Editing a nanobody against a Rhodobacterales dioxygenase domain

The surface this nanobody covered ran from the target's N-terminal tail across short strands to neighbouring helices and loops, mixing greasy side chains, charges and exposed backbone. The target was a Rhodobacterales protein annotated as containing an aromatic-ring-hydroxylating dioxygenase alpha subunit C-terminal domain. Every structure and binding verdict here came from computation, not experiment.

Target sequence: MLVNSDALFPYPIEPGTRIVPEVTMRFPYRWWLNSELRLTADPEVRAAAFDLICISQDEDPPGTLPTNEEMLARMSGFTLDEWLRLMRRDPSPLHGWELANCGARGIRHYHPVCLRIAQEALSGDATP

Starting nanobody: QVQLVESGGGLVQAGGSLRLSCGASGTISLLYEMGWYRQASGKQRELVASITYNYKPKYADSVKGRFTISRDNAKNTVYLQMNSLKPEDTAVYYCKASLVSNDRLYEYWGQGTQVTVSS

Numbering is sequential along each chain, not an antibody scheme. Every edit was to the binder, and "the parent" means the best design up to that point.

With Ile28Asp in CDR1, the target was predicted to be engaged far better than by the starting design. Ile28 had packed on target Leu84; aspartate gave that up but kept the backbone hydrogen bond to target Arg88. Binder Leu30 gained packing on Arg88, and binder Tyr32 and Asp103 picked up contacts too. A negative charge near that arginine may have helped, although no salt bridge appeared. This became the parent.

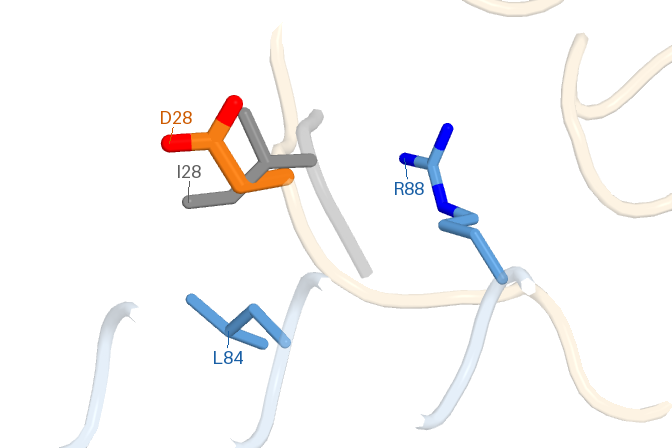
Ile28Asp beside target Leu84 and Arg88, with the old side chain gray, the new one orange and target residues blue. Only one of the repeated predictions is pictured each time, with dashes for its possible hydrogen bonds; the text follows the consensus of the predictions, so the two can differ.

Once Tyr53Trp was introduced in CDR2, the predicted interaction strengthened. Tyrosine had packed only on target Met87. Tryptophan also reached target Leu94 and His109 and hydrogen-bonded to the backbone of target Trp97, so the larger ring, with its NH donor, probably filled this patch better. The edit was carried forward.

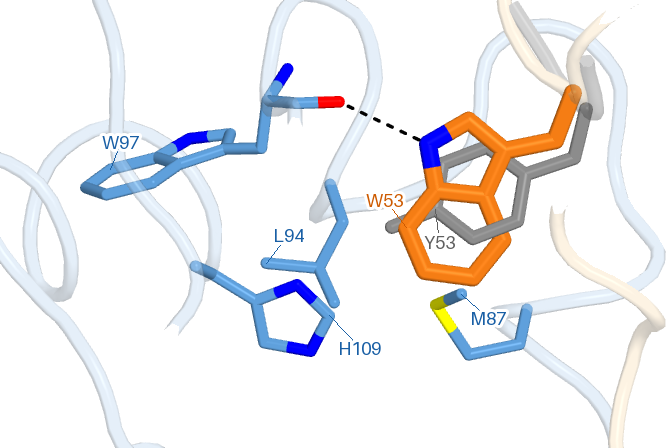
Tyr53Trp with target Met87, Leu94, Trp97 and His109.

In the Tyr55Asn variant, also in CDR2, the binder's modelled hold was stronger. Tyrosine had packed on and hydrogen-bonded to target Asp90, whereas asparagine hardly reached it. Meanwhile, framework Asn73 gained packing on target Arg88 and a hydrogen bond to the backbone of target Arg89. Perhaps removing the ring let the framework settle closer. This became the parent, carrying Ile28Asp/Tyr53Trp/Tyr55Asn.

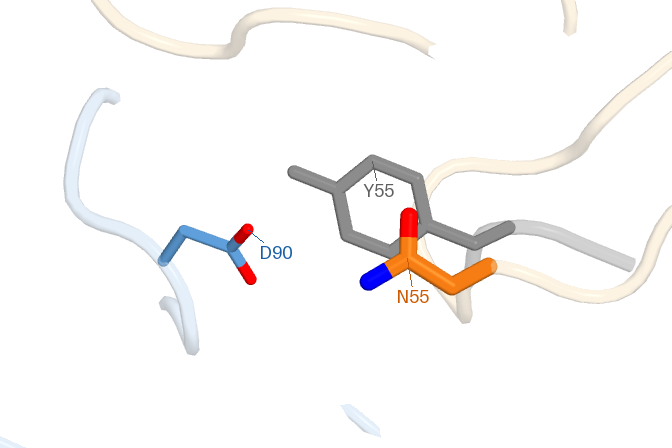
Tyr55Asn beside target Asp90.

Honestly, the Asn54Asp mutant looked like a step backward in the prediction. This CDR2 asparagine had hydrogen-bonded to the backbones of target Gly96 and Trp97. Aspartate kept only the Gly96 bond and shifted its packing from Gly96 to target His95, while binder Asn73 lost its Arg89 bond. An amide can donate hydrogen bonds and a carboxylate cannot, which likely mattered here. The parent stayed.

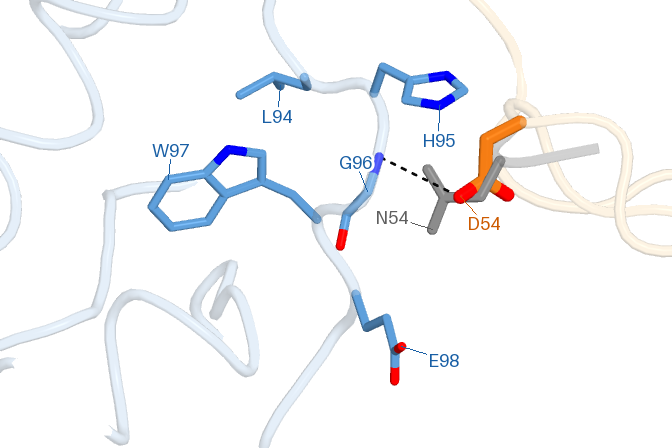
Asn54Asp against the target stretch from Leu94 to Glu98.

For Glu107Ser in CDR3, the computed verdict was neutral for binding. Serine lost the packing on target Val3 but kept the main-chain hydrogen bond with target Met1, suggesting that the backbone did the useful work. The edit was not kept.

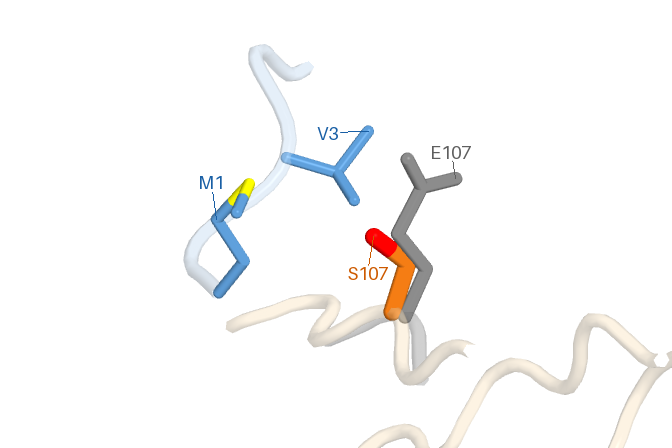
Glu107Ser near target Met1 and Val3.

With Asn54Lys in place, predicted engagement was far worse than the parent's. The complex could not be modelled with confidence, so there were no new contacts to read. Lysine can donate hydrogen bonds, but it was plausibly too long for the spot where asparagine met the target's Gly96 and Trp97 backbone. It was dropped.

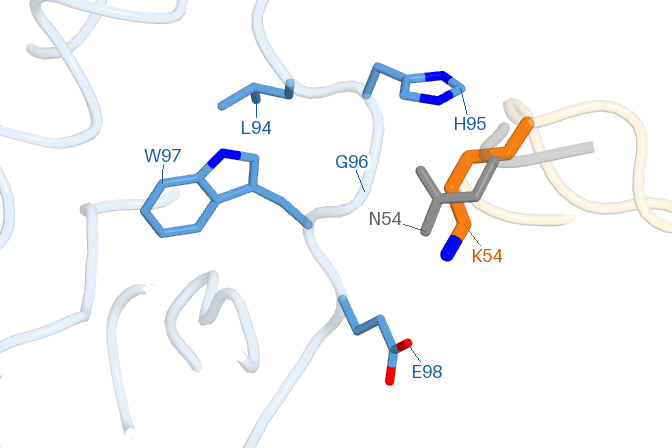
Asn54Lys with target Leu94, His95, Gly96, Trp97 and Glu98.

Once Val100Leu was introduced in CDR3, the modelled interaction weakened. Both residues packed on target Thr67 and Leu99, but binder Tyr32 lost its packing on target Glu98, and binder Trp53 and Asn73 lost their hydrogen bonds to the target backbone. The extra bulk may have nudged the other loops out of position. Valine stayed.

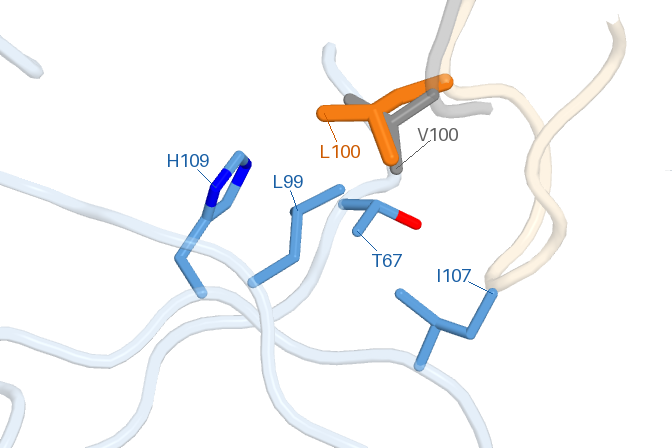
Val100Leu among target Thr67, Leu99, Ile107 and His109.

In the Leu30Val variant, the predicted hold was weaker. This CDR1 position still packed on target Met87 and Arg88, but framework Asn73 lost its contacts with target Arg88 and Arg89, and framework Ala74 lost its backbone-to-backbone bond with Arg88. The shorter side chain seemed to change how the framework sat. Leucine was retained.

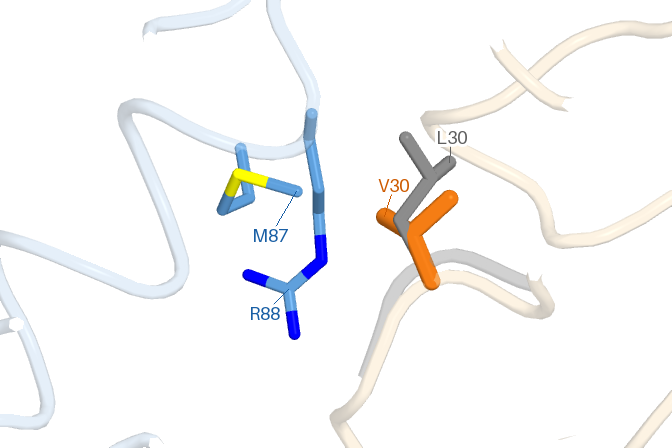
Leu30Val against target Met87 and Arg88.

The Val100Thr mutant honestly looked like a wash in the model. Threonine packed on target Thr67 and Leu99 just as valine had. The two are nearly the same shape, so alongside the leucine result this suggested that fit mattered more than greasiness. The parent was unchanged.

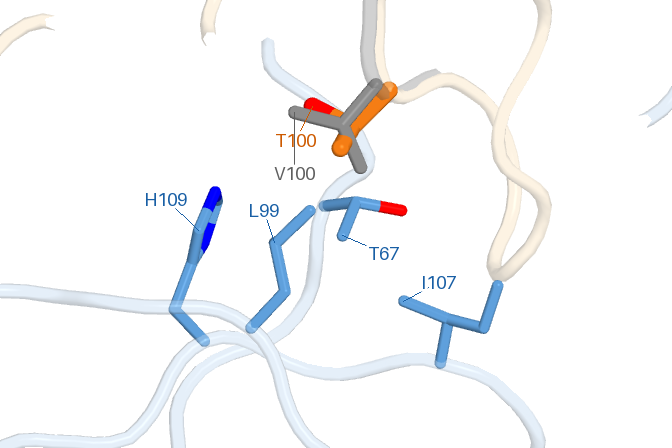
Val100Thr among target Thr67, Leu99, Ile107 and His109.

Asp103Tyr in CDR3 came back as strongly destabilizing for predicted binding. Aspartate had hydrogen-bonded to target Thr67 through both side chain and backbone. Tyrosine lost both bonds and packed on target Pro66 instead, though the main-chain bond with target Ile107 survived. Binder Asn102 also lost its bond to Thr67, so the ring apparently disrupted a small polar network. It was discarded.

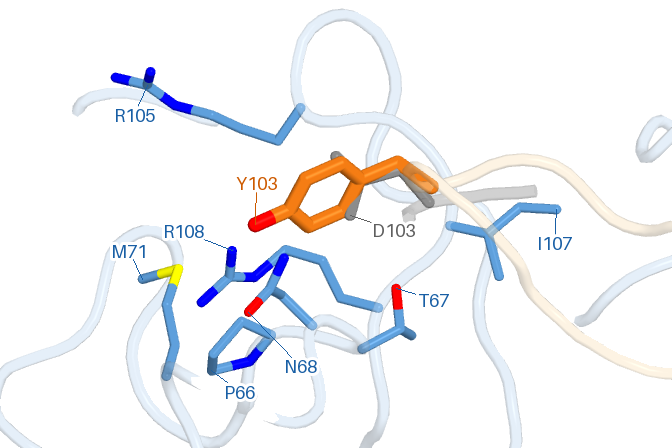
Asp103Tyr with nearby target residues including Pro66, Thr67 and Ile107.

With Leu30Arg, the target was predicted to be engaged far worse than by the parent. Arginine traded packing on target Met87 and Arg88 for a salt bridge with target Glu69 and a hydrogen bond to target His109. Binder Tyr32 and Val100 gained contacts, but Asp28 lost its bond to Arg88, Ser29 its bond to Glu69, and Tyr32 its packing on target Glu98. The new salt bridge apparently could not pay for unseating CDR1, and the edit was dropped.

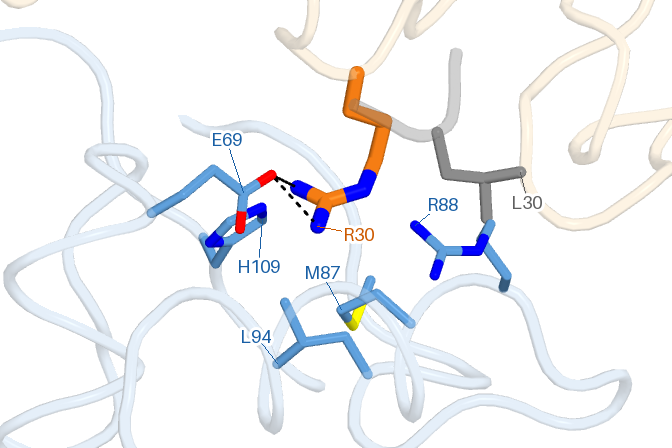
Leu30Arg with target Glu69, Met87, Arg88, Leu94 and His109.

Once Asp103Ile was introduced, the computed interaction weakened sharply. Isoleucine packed on target Gly106 and kept the main-chain bond with target Ile107, but the bonds from binder positions 102 and 103 to target Thr67 vanished. As with tyrosine, added packing seemed a poor substitute for them. Aspartate stayed.

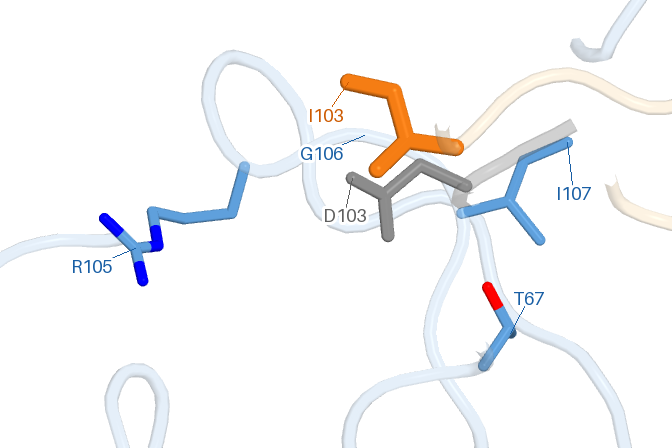
Asp103Ile near target Thr67, Arg105, Gly106 and Ile107.

In the Arg104Leu variant of CDR3, the predicted hold was essentially unchanged. Leucine packed on target Leu2 as arginine had, suggesting that the charge was dispensable. Binder Asp103 lost its main-chain bond with target Ile107 at no evident cost. The parent remained.

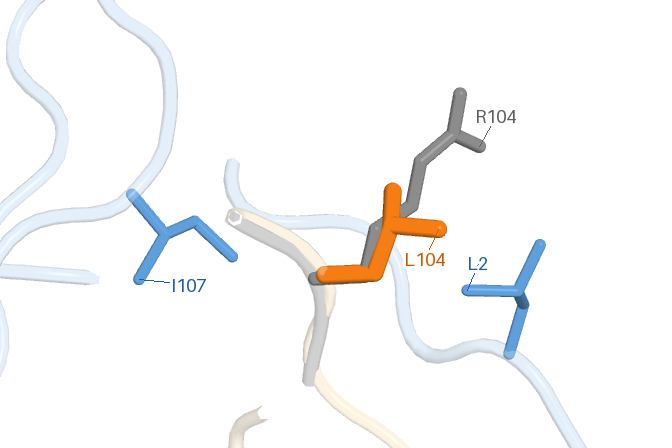
Arg104Leu beside target Leu2 and Ile107.

Honestly, Tyr32Phe in CDR1 looked like a big step backward, with no reliable binding pose predicted. The parent's tyrosine had packed on target Glu98 and Leu99, which phenylalanine should also be able to do, so those contacts did not explain the result. The hydroxyl may have mattered, since Tyr32 had hydrogen-bonded to the Leu99 backbone in an earlier design. Tyrosine was kept.

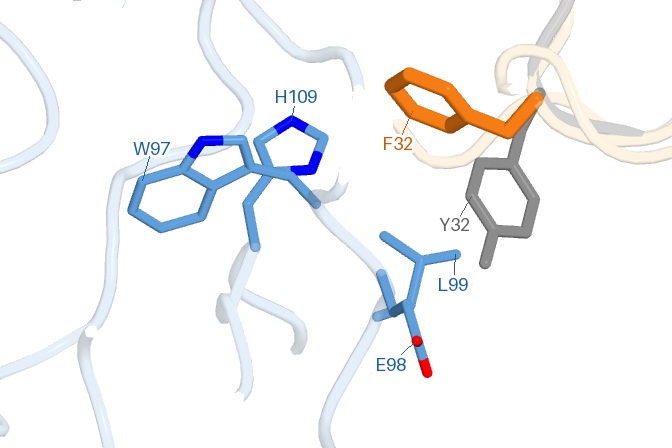
Tyr32Phe laid onto the parent's pose, with target Trp97, Glu98, Leu99 and His109.

The computed verdict on Leu105Ala in CDR3 was neutral. Alanine kept both the packing and the main-chain bond with target Val3, so a large side chain seemed unnecessary. Binder Trp53 gained a bond to the backbone of target Leu94, while binder Tyr106 lost its packing on target Met1. The edit was not carried forward.

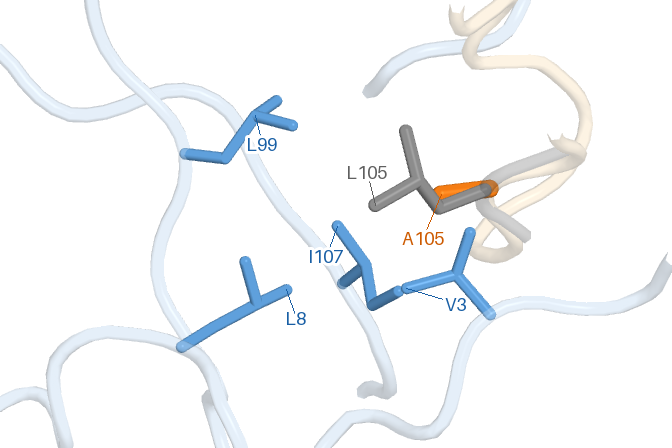
Leu105Ala with target Val3, Leu8, Leu99 and Ile107.

With Leu30Pro in place, modelled engagement fell far below the parent's. Proline still touched target Met87 but swapped target Arg88 for Glu69. Binder Asp28, Ser29 and Asn73 lost their hydrogen bonds to target Arg88, Glu69 and Arg89, respectively. Its rigid ring probably reshaped CDR1, and it was set aside.

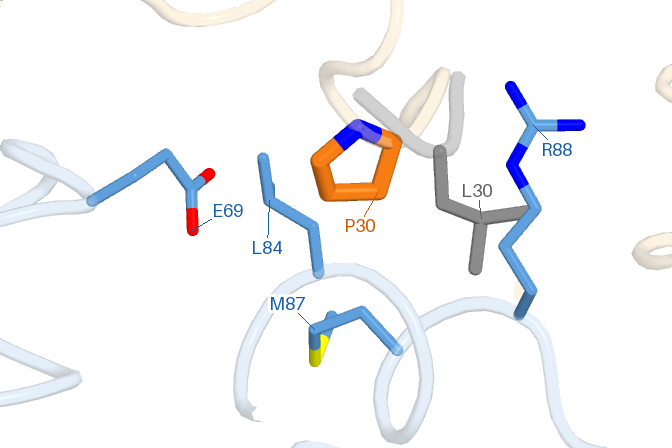
Leu30Pro among target Glu69, Leu84, Met87 and Arg88.

Once Leu30Ile was introduced, the predicted interaction weakened. Packing on target Met87 and Arg88 persisted, but framework Asn73 again lost its contacts with target Arg88 and Arg89. Isoleucine matches leucine in size but branches next to the backbone like valine, so shape was the likelier problem. The parent stayed.

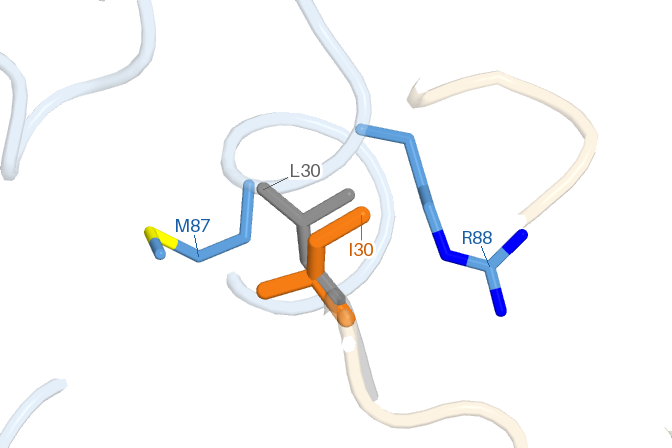
Leu30Ile against target Met87 and Arg88.

The best design overall was Ile28Asp/Tyr53Trp/Tyr55Asn, with a confidently modelled interface and far better predicted binding than the start.

Final nanobody: QVQLVESGGGLVQAGGSLRLSCGASGTDSLLYEMGWYRQASGKQRELVASITWNNKPKYADSVKGRFTISRDNAKNTVYLQMNSLKPEDTAVYYCKASLVSNDRLYEYWGQGTQVTVSS

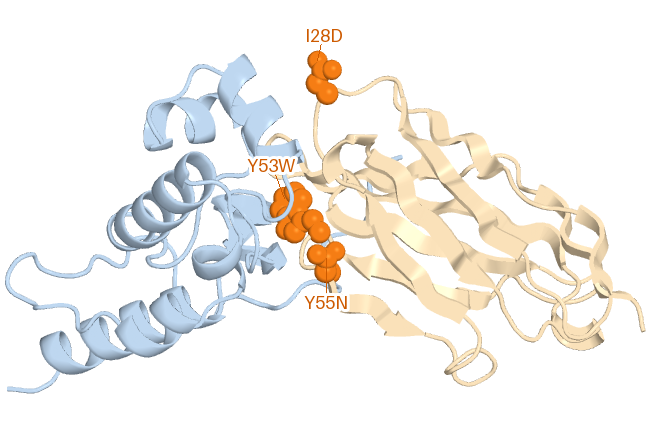
The final complex, with the target pale blue, the binder pale orange and side chains that differ from the start as orange spheres.

For this target, the predictions favored binder Leu30 on target Met87 and Arg88, with CDR1 backbone and framework Asn73 and Ala74 also gathered around that arginine. They preferred aspartate to isoleucine at binder position 28, tryptophan at 53 to span the target's Met87, Leu94 and His109 patch, and asparagine to tyrosine at 55. The key polar side chains on the binder were Asn54 against the target's Gly96 and Trp97 backbone, Asp103 on target Thr67, and Tyr32 with its hydroxyl intact. Position 100 suited a compact valine or threonine, while 104, 105 and 107, along the target's N-terminal tail, each tolerated the one substitution tried. The predictions argued against beta-branching, proline or arginine at 30, either charge at 54, extra bulk at 100, and trading the hydrogen bonds at 103 for hydrophobic packing.